# Editing a minibinder against catechol 2,3-dioxygenase

The target was catechol 2,3-dioxygenase from Bradyrhizobium.

Target sequence: MLDDAPLTIGIDRVGLAVRDVALSRDFFCECLGWRTVEENQGYPAAFVSDGGGIVTLWQVEGLANCVPFNHRNNVGLRHLALKVANLGALEALHTRAAAWPGTVIELAPRRSSKGTKMRFMVREPGGTRIEFTCMAPAQ

Starting binder sequence: SEASKELRALFKKELKYIKKNGGDINKVTKEELLEVYSIALKAAKKYKDPIFYESAAKIAAILIKRFG

Computed backbone of the complex, before any changes:
């Protein structure tokens, strides 16, 4: 074959186990401007999208005994990174996220180590770690 | 759970005050911030879930910055 393209063509969706689906759904939809995608009635998961991909939000089964998200000590997700259009949008989103109830800023906006991106990180109200990133201005 | 219901109610009230004040936490009144702070602190004592203490601490930091 002349075409050695990857056998997959992208991420279909990412599932997040969260402490409270309603809180995470509200963060994605009301803070980030995502919308719900109707998938399953009565199912304990929410499906949310920004048009570029799908995140599924799953209620942890035993909140009292659940293992908290820990990007350093738990095998699994370190963060989910989302693209933001530009620095102005990134800064506006950071202001909005910082004020959002139950959200913790885990990394304030800064240039990446390679200098090509600006980014910040939050722990959203459901307990997972989300990065927001855009192209950095030329310097 | 009862803690989950209280958490959702707390965050809903906090967001209501933010939205009422133009989406700007720095325009939420001292009285509104103190109310939410008191609710968070009481819940932290009752449920022992660290999220309530985190919420109270975040509000306290805002109160200190704005009002000393």
């Amino acid at each position: 074959m002349l075409d050695d393209a990857p056998l997959t063509i992208g991420i279909d969706r990412v599932g997040l186990a969260v402490r409270d689906v309603a809180l995470s759904r509200d963060f994605f939809c009301e803070c980030l401007g995502w919308r719900t995608v109707e998938e399953n009635q009565g199912y304990p998961a929410a499906f949310v999208s920004d048009g570029g991909g799908i995140v599924t939000l799953w209620q942890v089964e035993g909140l009292a005994n659940c293992v908290p998200f820990n990007h350093r000590n738990n095998v699994g997700l370190r963060h989910l990174a989302l693209k933001v259009a530009n620095l102005g949008a990134l800064e506006a989103l950071h202001t909005r996220a910082a004020a959002w109830p139950g959200t913790v800023i885990e990394l304030a906006p800064r240039r990446s180590s390679k200098g090509t991106k600006m980014r910040f990180m939050v722990r959203e109200p459901g307990g997972t770690r989300i990065e927001f990133t855009c192209m950095a201005p030329a310097q | 759970s009862e803690a989950s219901k209280e958490l959702r109610a707390l965050f809903k009230k906090e967001l209501k005050y933010i939205k009422k004040n133009g989406g700007d936490i720095n325009k939420v009144t001292k009285e509104e911030l103190l109310e939410v702070y008191s609710i968070a602190l009481k819940a932290a004592k009752k449920y022992k879930d660290p999220i309530f203490y985190e919420s109270a601490a975040k509000i306290a930091a805002i109160l200190i910055k704005r009002f000393g």

All structures and effects on binding were computed, and none was tested by experiment.

## Design 1

Four edits were made to the starting binder, the first parent: leucine 7 to methionine, arginine 8 to tyrosine, phenylalanine 11 to asparagine and aspartate 49 to glutamine. The first three residues, in helix 1, had packed against the target's Leu23, and Phe11 also against its Pro101 and Gly102. Arg8 and Asp49 had formed salt bridges with the target's Asp20 and Arg19, respectively.

Predicted affinity was far lower, and the edits were dropped. No reliable pose emerged. Removing an aromatic ring and two charge pairs probably cost too much, although no single edit could be blamed.

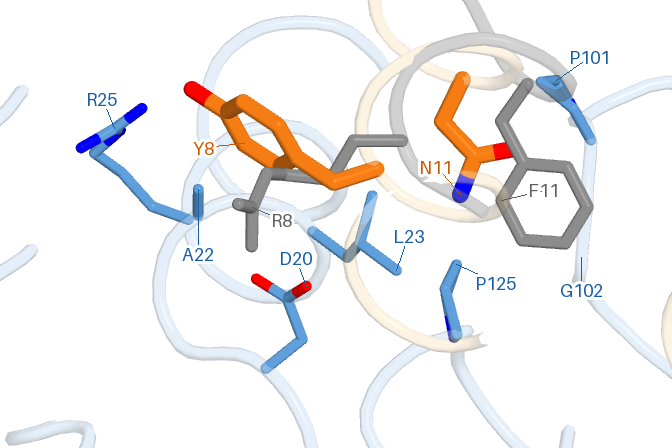
Phenylalanine 11 to asparagine and arginine 8 to tyrosine near the target's Asp20, Leu23 and Pro101, with old side chains gray, new ones orange and target residues blue. Each close-up shows one of several predicted models, with close polar atoms joined by dashes; some don't hold up in repeat predictions, and the text doesn't count them.

## Design 2

In helix 3, isoleucine 51 was changed to alanine. The isoleucine had rested against the target's Arg19.

The design scored below the parent and was set aside. Ala51 only grazed Arg19, so the lost packing may have mattered in this parent.

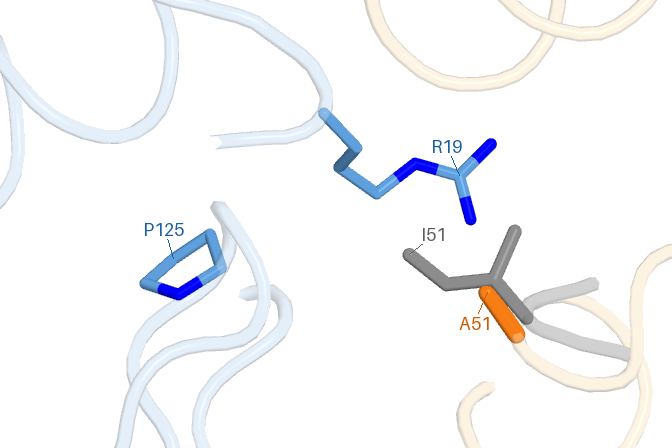
Isoleucine 51 to alanine beside the target's Arg19 and Pro125.

## Design 3

Glutamate 14, which lay in helix 1 against the target's Pro101, was changed to methionine.

The calculation disfavored the edit, and the parent stood. The binder shifted: Met14 packed against the target's Ala99, and the binder's Ile18 left Pro101. The penalty may have reflected this altered pose more than methionine itself.

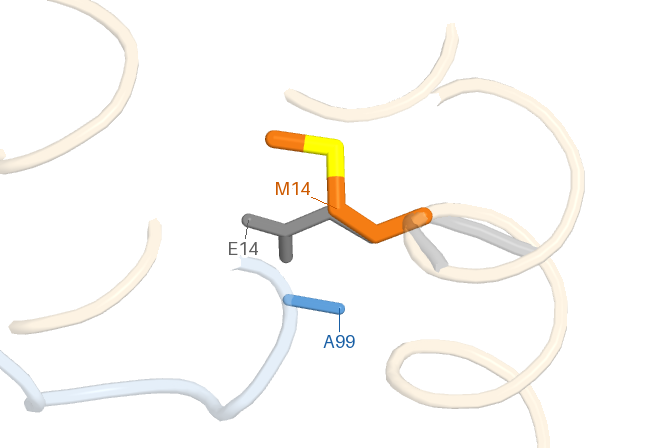
Glutamate 14 to methionine near the target's Ala99, with the old binder laid onto the new pose.

## Design 4

Leucine 15 was changed to arginine. From helix 1, the leucine had packed against the target's Trp100 and Pro101.

Predicted affinity was higher, and this design became the parent. Arg15 kept both contacts and added packing and a salt bridge with the target's Asp26, although the binder's Lys19 lost its bridge to the target's Glu30. Arginine probably helped because its hydrocarbon stem could pack like leucine while its charged tip reached an additional partner.

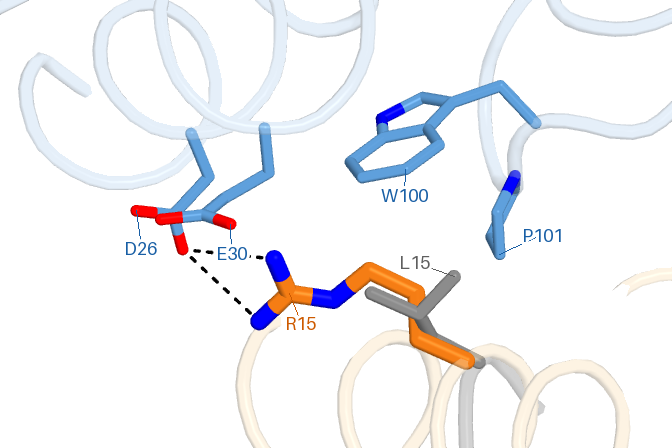
Leucine 15 to arginine among the target's Asp26, Glu30, Trp100 and Pro101.

## Design 5

At the binder's amino terminus, serine 1 was changed to aspartate. The serine had made no lasting contact with the target.

The edit was predicted to be strongly deleterious and was discarded. Asp1 made no lasting contact either, while the binder's distant Ile25 lost its packing on the target's Ala99. The contacts did not explain so large an effect.

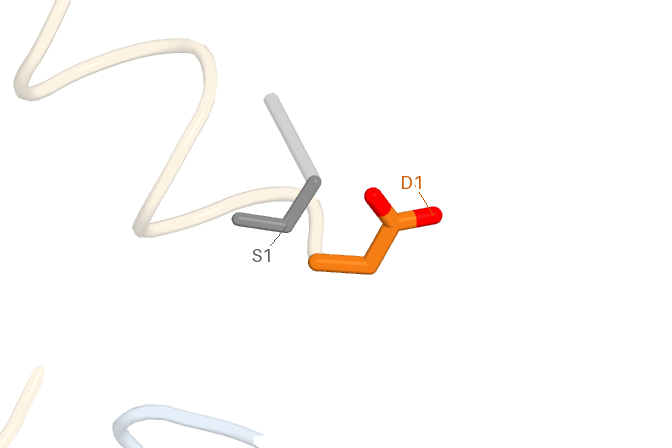
Serine 1 to aspartate, with no target residue near enough to be drawn.

## Design 6

Arginine 15 was changed to phenylalanine. The arginine had paired with the target's Asp26 and packed against Trp100 and Pro101.

This design scored far below the parent, so arginine stayed. Phe15 still touched Trp100 and Pro101 but offered nothing in place of the Asp26 interaction, which likely accounted for the drop.

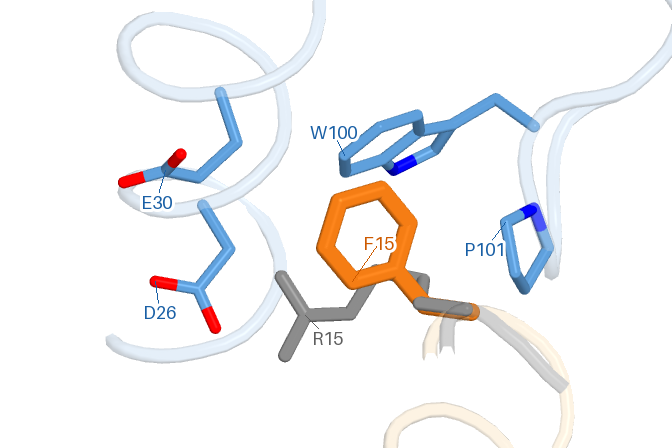
Arginine 15 to phenylalanine among the target's Asp26, Glu30, Trp100 and Pro101.

## Design 7

Isoleucine 18 in helix 1 was shortened to valine. In this parent it had only brushed the target's Ala99 and Pro101.

The design was inferior by the score and was not kept. Val18 had no persistent target contact, and the binder's Lys58 lost a hydrogen bond to the target's Thr103. Even light contact may have helped to seat the binder against this loop.

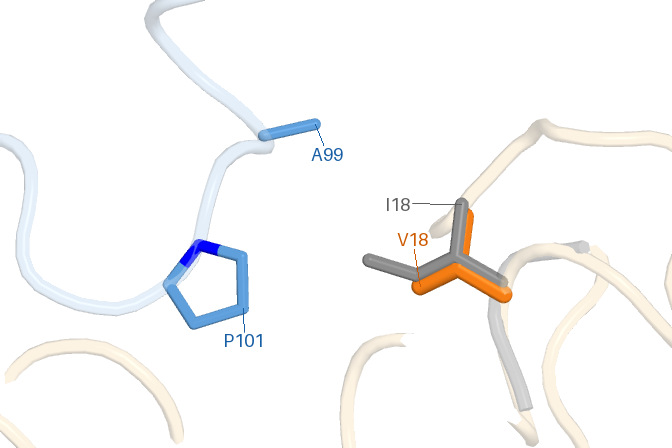
Isoleucine 18 to valine near the target's Ala99 and Pro101.

## Design 8

The edits were leucine 7 to alanine, arginine 8 to tyrosine, phenylalanine 11 to tryptophan and isoleucine 51 to phenylalanine. The three helix 1 residues had shared the target's Leu23, with Arg8 also bridging to Asp20 and Phe11 covering Pro101 and Gly102. Ile51 had leaned on the target's Arg19.

The calculation strongly disfavored the set, which was abandoned. The binder could not be placed with confidence. A gap at position 7, bulky rings elsewhere and the missing charge could each have spoiled the fit.

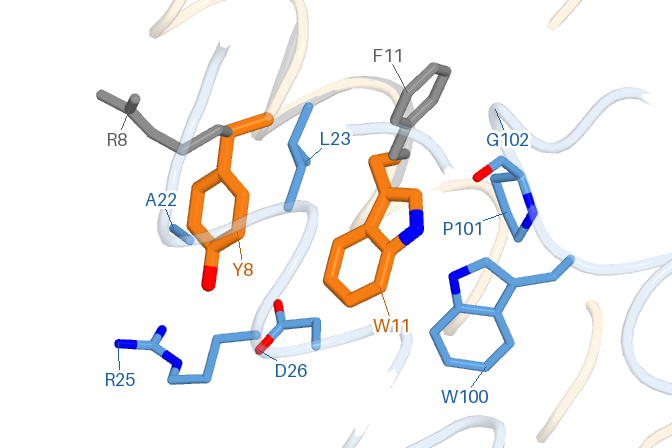
Phenylalanine 11 to tryptophan and arginine 8 to tyrosine near the target's Leu23, Trp100 and Pro101, with the variant laid onto the parent's pose.

## Design 9

This design combined serine 4 to asparagine, isoleucine 25 to tryptophan, proline 50 to glutamine and glutamate 54 to aspartate. Ser4, in helix 1, had grazed the target's Asp20 and Leu63, and the loop residue Ile25 had packed on its Ala99. In helix 3, Pro50 had no stable contact and Glu54 had paired with the target's Arg123.

It scored above the parent and replaced it. Asn4 hydrogen-bonded to the backbone and side chain of the target's Arg19 and packed against Asp20, while the binder's Leu7 gained contact with Arg19. Trp25 added a hydrogen bond to the Ala99 backbone while retaining the packing. Gln50 remained free of the target, Asp54 gave up the salt bridge and just reached the target's Val104, and the binder's Lys58 lost a bond to Thr103. The new hydrogen bonds plausibly outweighed the losses, but the edits were not separated.

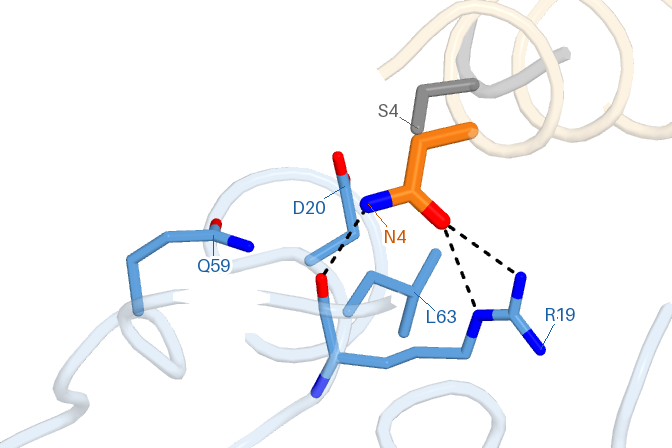
Serine 4 to asparagine among the target's Arg19, Asp20, Gln59 and Leu63.

## Design 10

Alanine 3 was changed to leucine, phenylalanine 11 to tyrosine, glutamate 14 to threonine and lysine 58 to glutamate. On the target, Ala3 had skimmed Arg19, Phe11 had covered Leu23, Pro101 and Gly102, and Glu14 had touched Pro101. Lys58, in helix 3, had hydrogen-bonded to the target's Ala98 backbone.

Predicted affinity was much lower, and the parent was retained. The model gave no dependable pose. Glutamate cannot donate a hydrogen bond to a backbone carbonyl as lysine can, and tyrosine brought a hydroxyl to a nonpolar patch; either might have contributed.

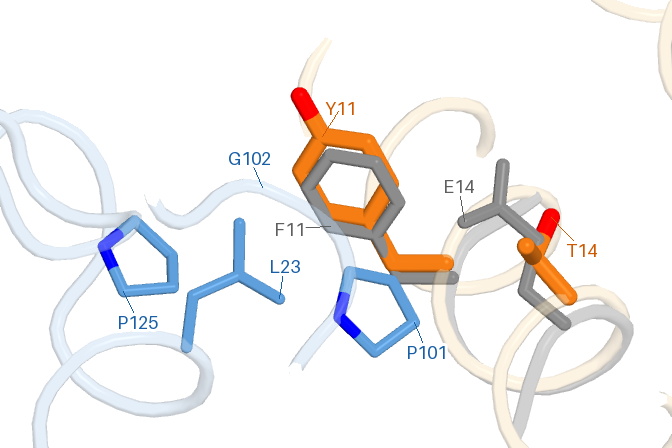
Phenylalanine 11 to tyrosine and glutamate 14 to threonine near the target's Leu23, Pro101 and Gly102.

## Design 11

Asparagine 4 was changed to histidine. The asparagine had hydrogen-bonded to the target's Arg19 and packed against Asp20.

By the score, the design was far inferior, and asparagine stayed. His4 kept the bond to the Arg19 backbone but lost the one to its side chain, and packed on the target's Leu63 instead of Asp20. The binder's Leu7 also left Arg19. The ring apparently could not reproduce the fit of the compact amide.

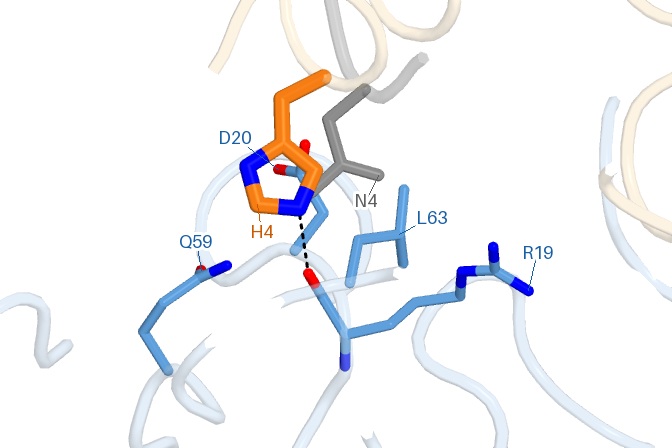
Asparagine 4 to histidine among the target's Arg19, Asp20, Gln59 and Leu63.

## Design 12

Lysine 58, the hydrogen-bond donor to the target's Ala98 backbone, was changed to leucine.

The edit was predicted to be deleterious and was not adopted. Leu58 made no sustained contact with the target. It probably lacked both the reach and the polar tip that this stretch of backbone called for.

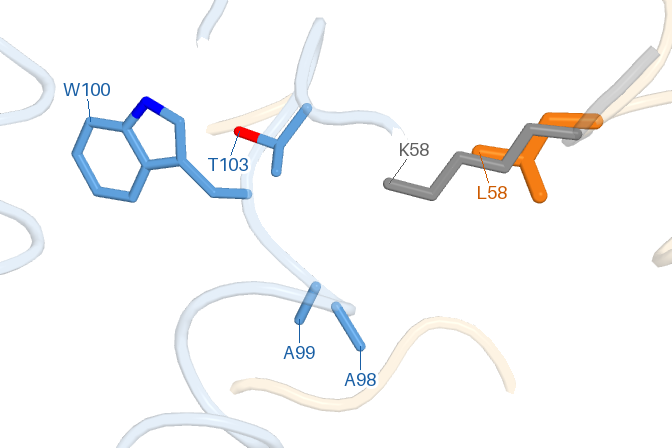
Lysine 58 to leucine near the target's Ala98, Ala99, Trp100 and Thr103.

## Design 13

Arginine 15 was changed to tryptophan. The arginine had bridged to the target's Asp26 while lying against Trp100 and Pro101.

The edit was predicted to be roughly neutral, and the parent kept its arginine. Trp15 lost the salt bridge but packed against the target's Arg96 as well as Trp100 and Pro101. This extra contact, which phenylalanine had not made, may have compensated.

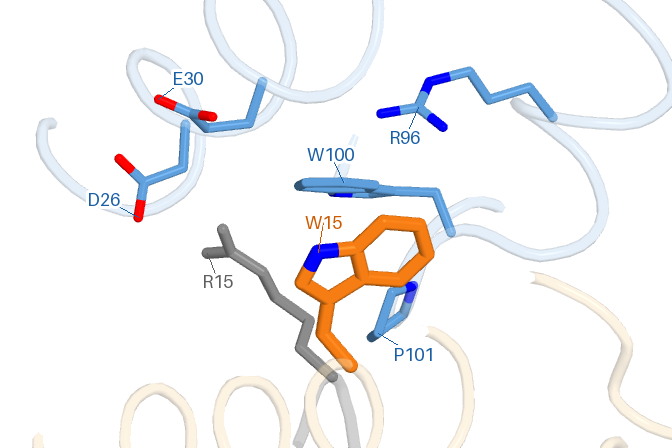
Arginine 15 to tryptophan among the target's Asp26, Arg96, Trp100 and Pro101.

## Design 14

The edit glutamate 14 to methionine was repeated on the current parent, where the glutamate still touched the target's Pro101.

The calculation favored it, and the design became the parent. Met14 stayed on Pro101 rather than moving to Ala99 as in design 3, although the binder's Ile18 again lost its packing on the proline. A flexible nonpolar chain plausibly suited the proline ring, provided the rest of the interface held the pose.

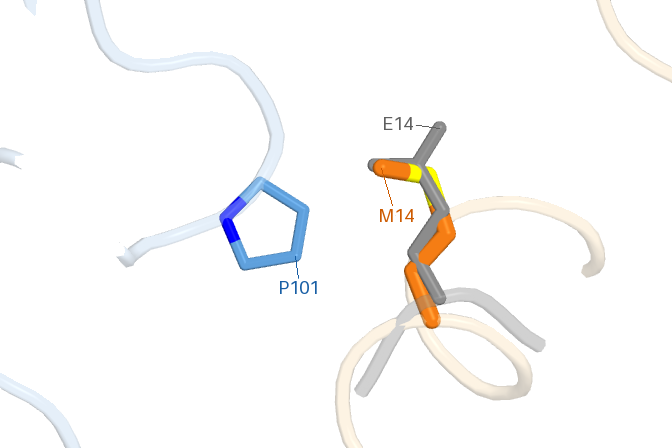
Glutamate 14 to methionine beside the target's Pro101.

## Design 15

The edits were asparagine 4 to serine, phenylalanine 11 to tyrosine, methionine 14 to glutamate and glutamate 31 to lysine. Asn4 had engaged the target's Arg19 and Asp20, Phe11 its Leu23, Pro101 and Gly102, and Met14 its Pro101. Glu31, in helix 2, had no regular target contact.

The design scored far below the parent and was discarded. Tyr11 and Glu14 kept their predecessors' contacts, Lys31 made none, and the binder's Ile18 returned to Pro101. Ser4, however, merely brushed the target's Asp20 and Leu63, while the binder's Leu7 left Arg19 and Lys58 left Ala98. The lost hydrogen bonds were a plausible cause, though four edits shared the result.

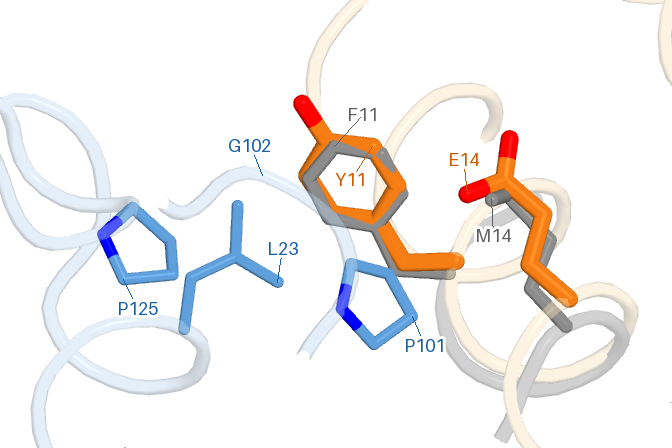
Phenylalanine 11 to tyrosine and methionine 14 to glutamate near the target's Leu23, Pro101 and Gly102.

## Design 16

Methionine 14, packed against the target's Pro101, was changed to histidine.

Predicted affinity fell sharply, so methionine remained. His14 still touched Pro101, and the binder's Ile18 regained contact with it, so the contacts did not account for the decline. A rigid, polar ring may have matched this surface less well.

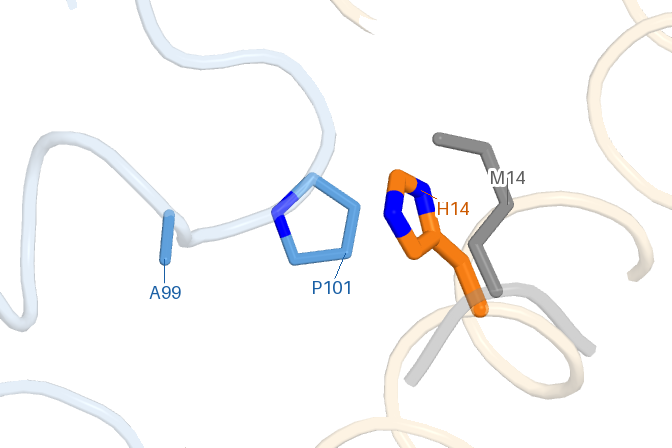
Methionine 14 to histidine near the target's Ala99 and Pro101.

## Design 17

Phenylalanine 11 was changed to leucine, glycine 23 to alanine, isoleucine 51 to serine and lysine 58 to arginine. Phe11 had covered the target's Leu23, Pro101 and Gly102, and the loop residue Gly23 had lightly touched its Ala99. Ile51 had packed on the target's Arg19, and Lys58 had bonded to its Ala98 backbone.

The combination was predicted to be highly deleterious and was dropped. No credible pose was found. Reduced packing at position 11, a stiffer loop or a broader charged group at position 58 could each have been responsible.

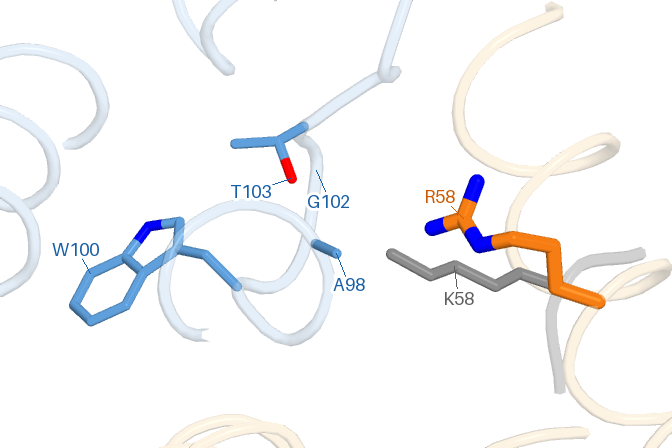
Lysine 58 to arginine near the target's Ala98, Trp100 and Thr103, with the variant laid onto the parent's pose.

## Design 18

The edit isoleucine 51 to alanine was made again, with the isoleucine still resting on the target's Arg19.

The design scored about level with the parent, which was kept. As in design 2, Ala51 scarcely reached Arg19. The binder's Asn4 and Leu7 now engaged that arginine, perhaps making the isoleucine dispensable.

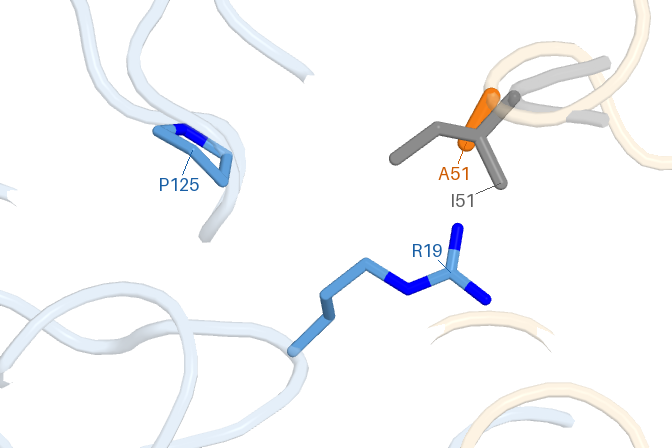
Isoleucine 51 to alanine beside the target's Arg19 and Pro125.

## Design 19

The edits were threonine 29 to serine in a loop, alanine 44 to glycine in helix 2, and isoleucine 51 to alanine and isoleucine 62 to valine in helix 3. Only Ile51, against Arg19, had been in steady contact with the target.

The design was superior by the score and was carried forward. Ala51 grazed Arg19, the other new residues stayed clear of the target, and the binder's Asp54 now packed on the target's Val104. Smaller side chains may have let helix 3 settle differently, but the contacts did not identify the responsible edit.

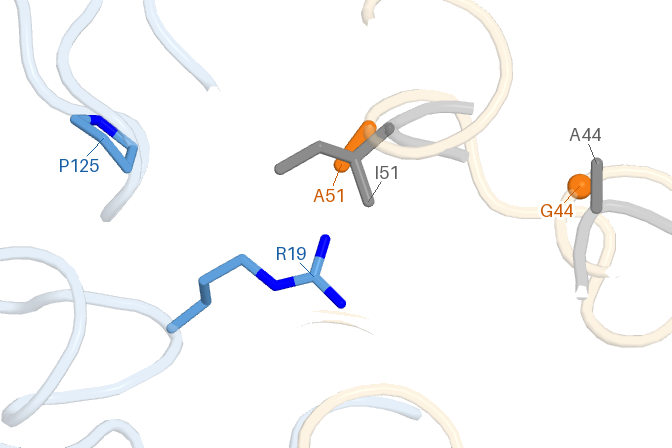
Isoleucine 51 to alanine and alanine 44 to glycine, shown with the target's Arg19 and Pro125.

## The resulting binder

Design 19 was the best overall, combining the edits of designs 4, 9, 14 and 19. Its predicted affinity was far higher than that of the starting binder, and its interface was modeled with confidence.

Final binder sequence: SEANKELRALFKKMRKYIKKNGGDWNKVSKEELLEVYSIALKAGKKYKDQAFYDSAAKIAAVLIKRFG

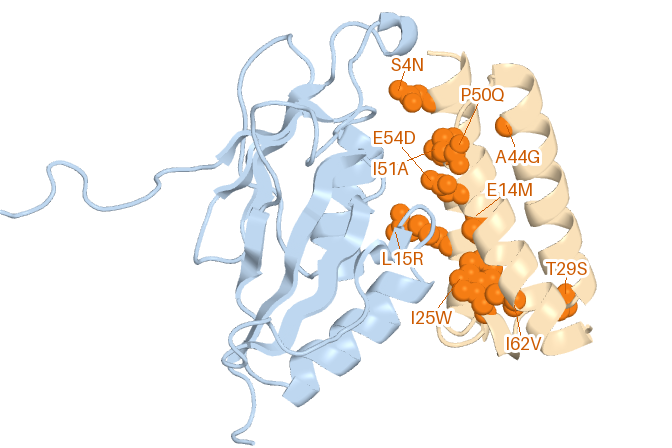
The final complex, with the target pale blue, the binder pale orange and side chains that differ from the start as orange spheres.

## What the predictions favored

Helix 1 carried most of the modeled interface. At the target's Arg19 and Asp20, the predictions favored a compact amide, Asn4, accompanied by salt bridges from Asp49 and Arg8, respectively. The binder's Leu7 and Phe11 covered the target's Leu23, with Phe11 extending to Pro101 and Gly102. Every design that replaced Phe11 scored far lower, although each also carried other edits.

Around the target's Pro101, the predictions favored nonpolar packing from Ile18 and, once the pose held, Met14. Binder position 15 needed a side chain that packed on the target's Trp100 and Pro101 and reached a further partner, as arginine did with Asp26 and tryptophan with Arg96. The neighboring target backbone accepted hydrogen bonds from long donors: in the final model, the binder's Trp25 bonded to Ala99, and Lys58 to Ala98, Trp100 and Thr103.

The single edits to avoid, by these predictions, were aspartate at binder position 1, histidine at 4 or 14, phenylalanine at 15, valine at 18 and leucine at 58. Positions 14 and 51 gave different results in different parents, so their preferences held only in the context of the surrounding interface.